# Interface edits in a minibinder against muconolactone delta-isomerase

The target was muconolactone delta-isomerase from Actinoplanes.

Target sequence: MYFHVTAALADPASMRTVDAAGPSWRELQDERVIINAWRRADGQAFYLIVEAGDDGEAQRSMSRLPWVLDGRVTLSMVAVDPI

Starting binder sequence: SNNFAAKAGMKDSEYLEVIEDHAKSALKSGKEEDIETFYRILKHESEAIAEIVKKSPKLKKKFYKNLTSIFEEMRKNGNDVSKLEKLLEEIMSQ

Modelled complex:
């Protein structure tokens, strides 16, 4: 299954940045868990396409990113189909 | 708490292992920035962790042992772990 994931800055006024270049990000890309990714043009969010067996697996995969667990972002996800 | 474990459908033991894995990654890196990131993870997740360890003495003992072992290794590498140790004790005492 595929999930559209929004990782939005939890505090839009925050000067903290989210770094997509860490080793966990590269592992998720190499494993084809992160299929595609976009930084929103205002810098306030990432949009991801994530492959997982279910919603729980997608959440577990995202928990490997430090900035997910340290409160930098709020995650939301919705299942999507390719067209 | 942000109830991340509930959204992920993790067992309590699996969730605590994710926390431990982030600690291991910070230890392996050895960078102060990564240890500070782990401190922020532990702080952000502290209420969820406290709820688990209150209801499961077995998981409490295992998690405490695993994290204090990791913190000891960090200290041997020359890192200051006093904030991490204080926060862990606060979590365990809830």
């Amino acid at each position: 299954m595929y999930f559209h994931v929004t990782a939005a800055l939890a505090d839009p006024a925050s000067m903290r940045t989210v770094d997509a270049a860490g080793p966990s990000w590269r592992e998720l890309q190499d494993e084809r868990v992160i299929i595609n990714a976009w930084r929103r043009a205002d810098g306030q969010a990432f949009y991801l396409i994530v492959e997982a067996g279910d919603d729980g697996e997608a959440q577990r995969s995202m928990s490997r990113l430090p900035w997910v667990l340290d409160g930098r972002v709020t995650l939301s996800m919705v299942a999507v189909d390719p067209i | 708490s942000n109830n991340f474990a509930a959204k992920a459908g993790m067992k309590d033991s699996e969730y605590l292992e994710v926390i431990e894995d982030h600690a291991k990654s910070a230890l392996k890196s050895g960078k102060e920035e990564d240890i500070e990131t782990f401190y922020r993870i532990l702080k952000h997740e502290s209420e969820a962790i406290a709820e688990i360890v209150k209801k499961s003495p077995k998981l409490k003992k295992k998690f405490y042992k695993n994290l204090t072992s990791i913190f000891e290794e960090m200290r041997k590498n020359g890192n200051d772990v006093s904030k991490l140790e204080k926060l862990l004790e606060e979590i365990m005492s809830q």

All structures and binding effects described here were computed, and would need to be confirmed by experiment.

## K7->L, M10->F and V18->L

The first candidate combined the binder loop edits K7->L and M10->F with V18->L in helix 1. K7 had grazed target D55, G56 and Q59, M10 had rested on target R60, and V18 had just reached target S63 and L69. Predicted affinity was higher, and this candidate became the template, the base for further edits.

L7 only brushed target Q59, but F10 lay against target R60 and S63, and L18 against S63 and L69. Binder F4 also gained target L75. Larger hydrophobic side chains probably filled the interface better, although this comparison could not separate the edits.

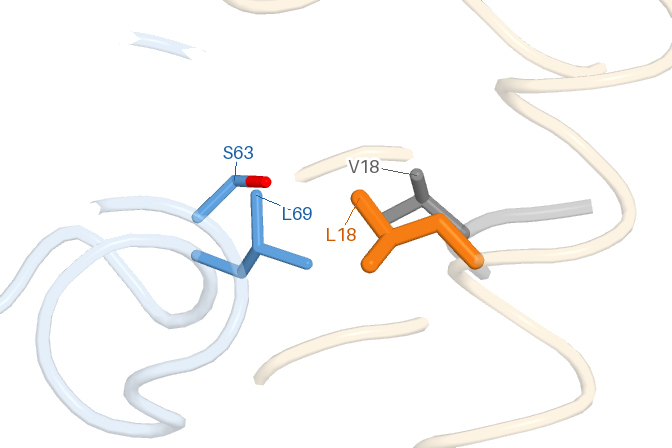
V18->L beside target S63 and L69, with the old side chain in gray, the new one in orange and target residues in blue. In every panel, a dashed line is a polar contact in that particular model; the discussion ignores those that don't recur across predictions.

## I41->T

I41->T altered a helix 2 residue that sat against target P66, L69 and D70. The candidate was a far poorer predicted binder and was set aside. No reliable bound arrangement emerged. Threonine is smaller and more polar than isoleucine, and probably covered the nonpolar proline and leucine less well.

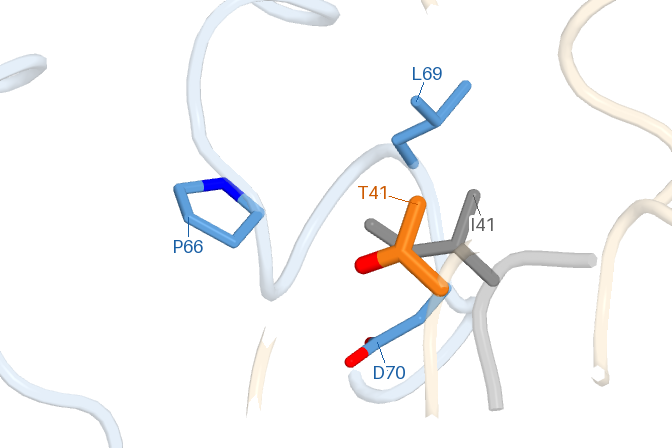
I41->T with target P66, L69 and D70.

## L18->I

In helix 1, L18->I changed the side chain lying on target S63 and L69. Predicted affinity was much lower, so leucine stayed.

I18 kept target S63 but lost L69. Binder F10 lost target S63 and binder A8 its backbone hydrogen bond to target R60, while binder E14 formed a salt bridge with R60. Since the two isomers are similarly hydrophobic, shape was the likely cause: isoleucine branches nearer the backbone.

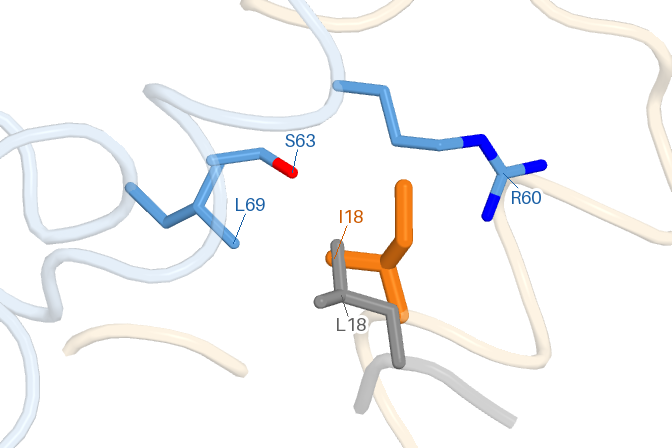
L18->I with target R60, S63 and L69.

## F4->M, F10->D and H22->Y

This candidate carried F4->M, F10->D and H22->Y. In the binder loop, F4 had contacted target Q59, S63, V68, L69 and L75, and F10 target R60 and S63. H22 in helix 1 had hydrogen-bonded to the target backbone at S63 and touched R64, P66 and L69.

The result was a much poorer predicted binder, which was dropped. It could not be placed on the target with confidence. Loss of the loop's aromatic rings or of the histidine hydrogen bond may have contributed, but no single edit could be blamed.

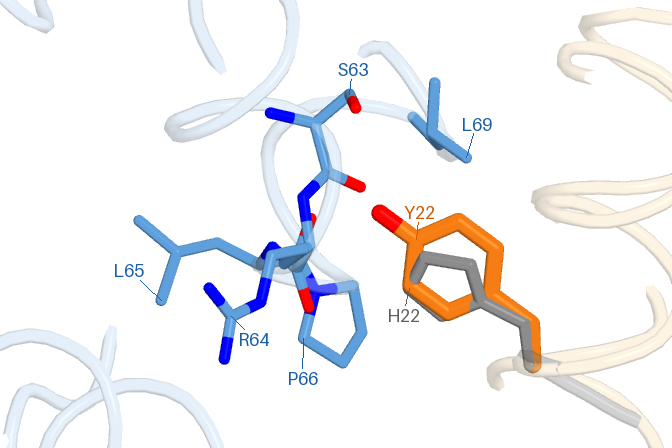
H22->Y, laid onto the template's pose, with target S63, R64, L65, P66 and L69.

## A8->Y

A8->Y enlarged a binder loop residue that touched target Q59 and made backbone hydrogen bonds to Q59 and R60. Predicted affinity fell far below that of the template, which was kept. Y8 found no lasting contact, and binder F4 lost target V68, L69 and L75. The bulky ring may have unseated the loop.

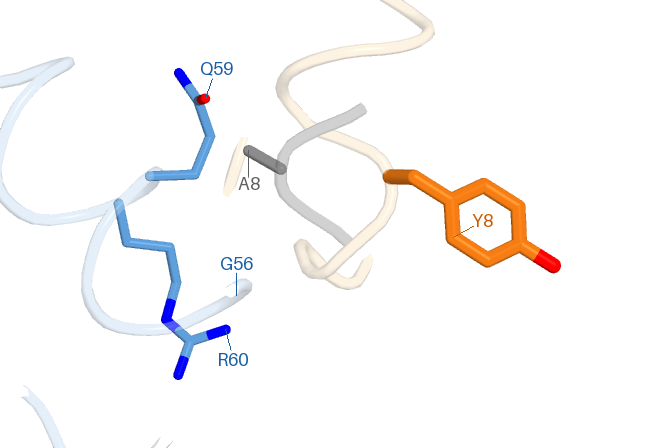
A8->Y with target G56, Q59 and R60.

## G9->W

The neighboring edit G9->W replaced a glycine that skimmed target R60. Predicted affinity was essentially unchanged, and the edit was not adopted. W9 lay against target G56 and Q59 and made a backbone hydrogen bond to R60. However, binder F4 lost target V68 and L75, and binder A8 no longer rested on Q59, so gains and losses plausibly canceled.

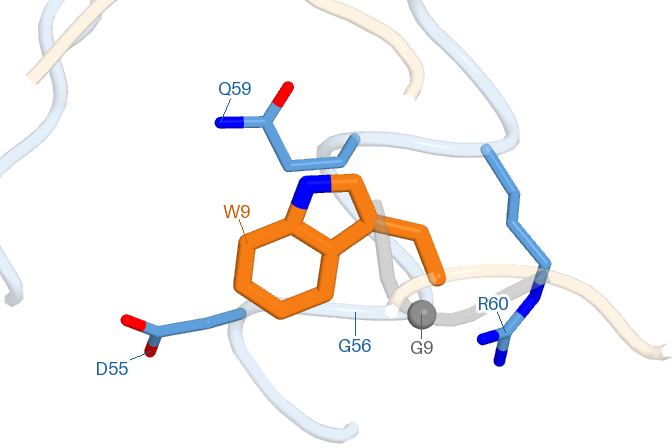
G9->W with target D55, G56, Q59 and R60.

## E45->S

E45->S shortened a helix 2 residue in marginal contact with target L69. This gave a poorer predicted binder, and the template stood. S45 remained at the fringe of L69, while binder F4 lost that residue and binder A8 lost its backbone hydrogen bond to target R60. The local contacts did not explain the result.

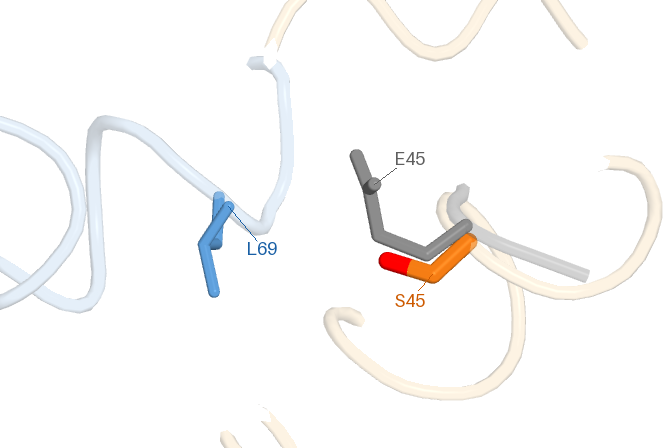
E45->S with target L69.

## F10->M

F10->M restored the starting residue where phenylalanine covered target R60 and S63. Predicted affinity was lower, and F10 was retained. Methionine reached only R60, and binder A8 stopped resting on target Q59. This reversal isolated a benefit of F10, probably from its broad ring spanning both target residues.

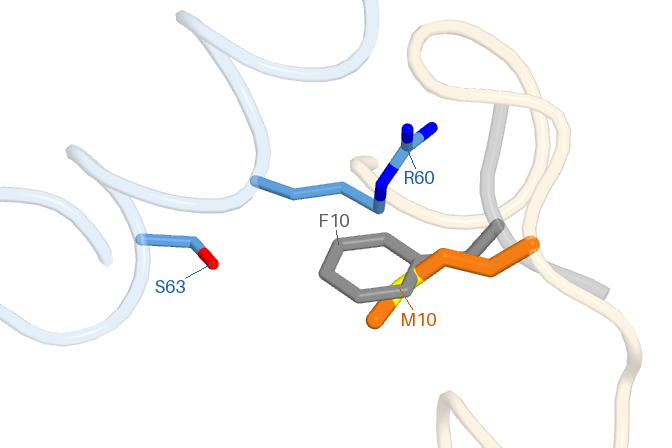
F10->M with target R60 and S63.

## F4->E

F4->E put a charge in place of the loop ring that contacted target Q59, S63, V68, L69 and L75. The candidate was a poorer predicted binder and was discarded. E4 held no stable contact, the binder shifted, and binder A8 lost its packing against target Q59 and its backbone hydrogen bond to R60. A carboxylate was probably ill suited to this largely nonpolar patch.

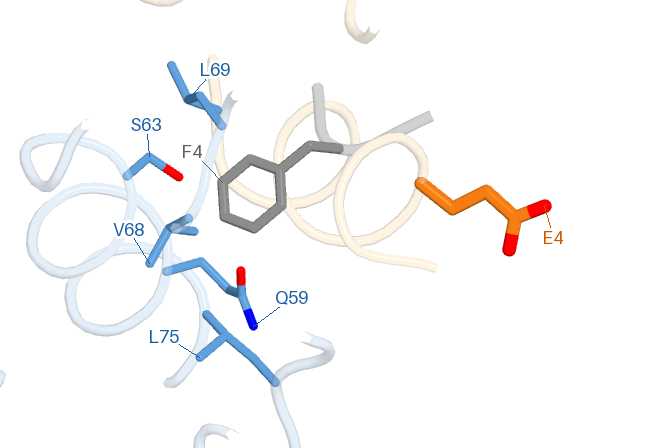
F4->E with target Q59, S63, V68, L69 and L75.

## F10->E

With F10->E, an acidic side chain replaced the ring over target R60 and S63. Predicted affinity was lower, leaving the template unchanged. E10 made no persistent contact, even with the oppositely charged R60. Binder F4 also lost target V68 and L75, and binder A8 its packing against target Q59. The arginine apparently served this position as a packing surface more than as a charge partner.

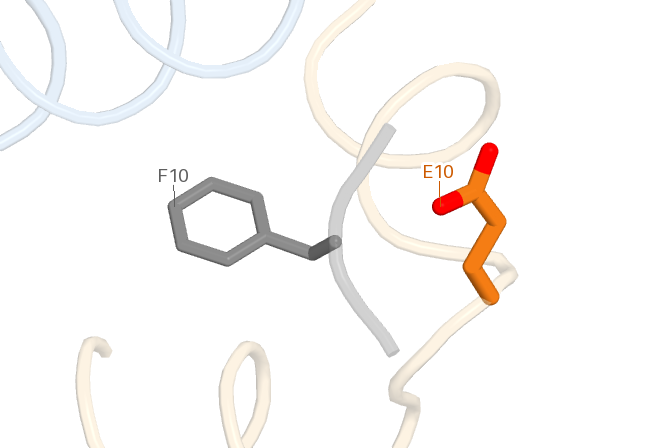
F10->E, with the template laid onto the new pose and no target residue near enough to draw.

## F4->R, L7->F and I19->M

This candidate joined the loop edits F4->R and L7->F to I19->M in helix 1. F4 had occupied the target patch around V68, L69 and L75, whereas L7 had only grazed target Q59, and I19 target L69. A poorer predicted binder resulted, and none of the edits was kept.

R4 merely brushed target V68, F7 settled on target L69, and M19 stayed peripheral. Binder A8 lost its backbone hydrogen bond to target R60. Removal of F4 was a plausible cause, consistent with F4->E, but was not isolated here.

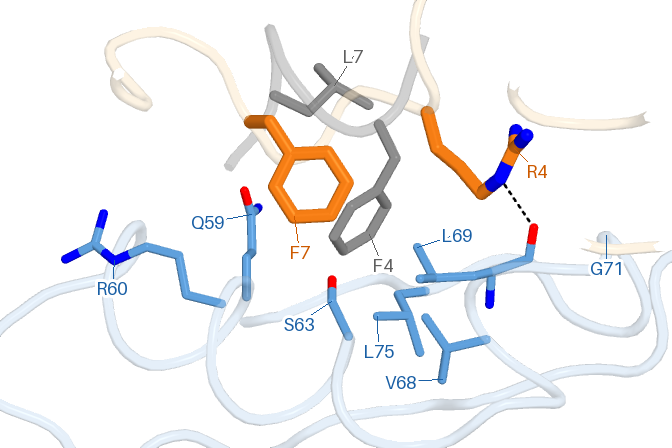
F4->R and L7->F with target Q59, R60, S63, V68, L69, G71 and L75.

## L7->R

L7->R placed a charge at a loop position that lightly touched target Q59. The candidate was a better predicted binder and became the template.

R7 itself had no steady partner on the target. Binder F4 gained a backbone-to-backbone hydrogen bond with target L75 and contact with M77, while leaving L69. Binder G9 took over from A8 in making a backbone hydrogen bond to target R60, and A8 no longer rested on target Q59. The benefit seemed indirect: a side chain at ease in solvent may have let the loop settle against the target strand.

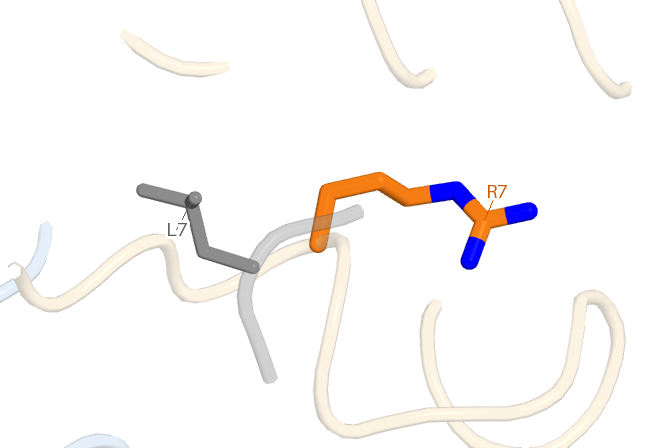
L7->R, with the previous template laid onto the new pose and no target residue near enough to draw.

## T37->V

In helix 2, T37->V exchanged a hydroxyl for a methyl group on a residue lying against target D70. Predicted affinity was lower, so threonine remained. V37 only skimmed target P66, D70 and R72, and binder F4 lost target M77. A polar group may better suit this charged edge of the site.

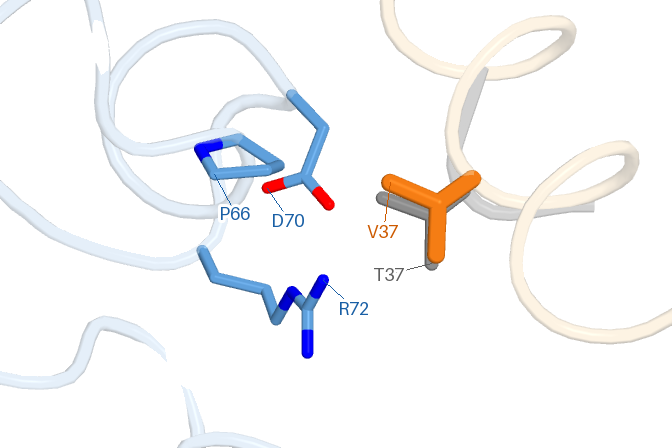
T37->V with target P66, D70 and R72.

## S1->Y

S1->Y enlarged the binder's N-terminal residue, which just reached target M77 and V78. Predicted affinity stayed about level, and the template was retained. Y1 hydrogen-bonded to target H4 and lay against target H4, S76, M77 and V78. These added contacts did not account for the outcome, though the cost of ordering a chain end might have offset them.

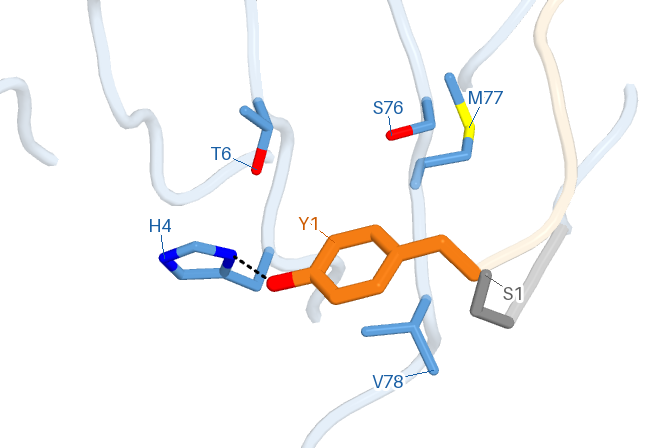
S1->Y with target H4, T6, S76, M77 and V78.

## G9->R, F10->L and R40->Y

The loop edits G9->R and F10->L were combined with R40->Y in helix 2. G9 had made backbone hydrogen bonds to target Q59 and R60, and F10 had covered target R60 and S63. R40 had touched target D70 and the like-charged target R16.

Predicted affinity was far lower, and the candidate was dropped. Its position on the target was too uncertain to assign contacts. Loss of the F10 ring, a new positive charge near target R60, or loss of one beside target D70 could each have contributed.

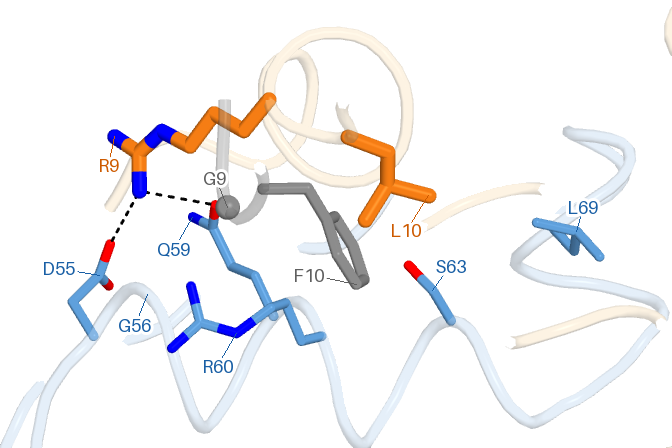
G9->R and F10->L with target D55, G56, Q59, R60, S63 and L69.

## E45->Q

E45->Q converted the helix 2 glutamate at the fringe of target L69 to its amide. This made a better predicted binder, which became the template.

Q45 rested on target L69 and hydrogen-bonded to its backbone, while binder H44 lost its own bond to that backbone. Unlike a carboxylate, an amide can donate a hydrogen bond to a backbone carbonyl. Glutamine probably combined this ability with a reach that serine lacked.

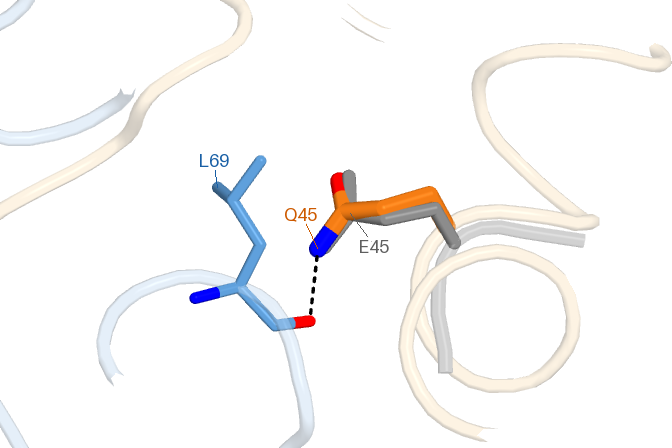
E45->Q with target L69.

## The final design

The best design was the E45->Q candidate, a far better predicted binder than the start, with a confidently modelled interface. Its net edits were K7->R (by way of leucine), M10->F, V18->L and E45->Q.

Final binder sequence: SNNFAARAGFKDSEYLELIEDHAKSALKSGKEEDIETFYRILKHQSEAIAEIVKKSPKLKKKFYKNLTSIFEEMRKNGNDVSKLEKLLEEIMSQ

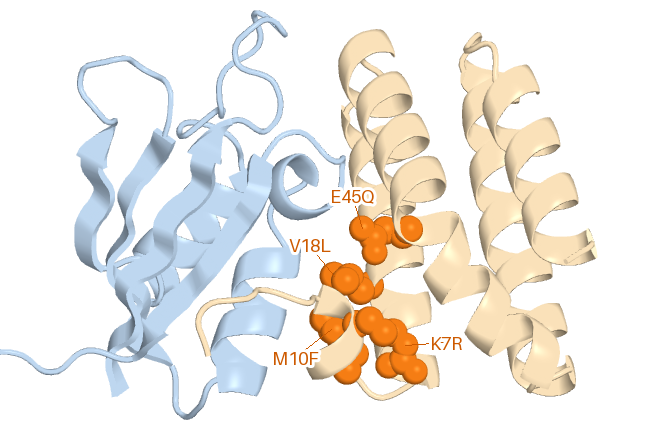
The final complex, with the target in pale blue, the binder in pale orange and side chains that differ from the start as orange spheres.

## What the predictions favored

The predictions favored well-fitted hydrophobic side chains over the target surface from Q59 to M77. In the binder loop, this meant aromatic rings: F4 against target Q59, V68, L75 and M77, and F10 across target R60 and S63. In the helices, it meant L18 on target S63 and L69, and I41 on target P66, L69 and D70.

Polar contacts surrounded this core. Binder H22 and Q45 hydrogen-bonded to the target backbone at S63 and L69, while the backbones of binder N2, F4 and G9 bonded to target M77, L75 and Q59/R60, respectively. Binder R40 and H44 lay against target D70. Arginine was preferred to leucine at binder position 7, threonine to valine at 37, and a long neutral amide at 45.

The predictions argued against charges at binder positions 4 and 10, a bulky ring at 8, isoleucine at 18 and a small polar residue at 41. Large aromatics at 1 and 9 added contacts without raising predicted affinity.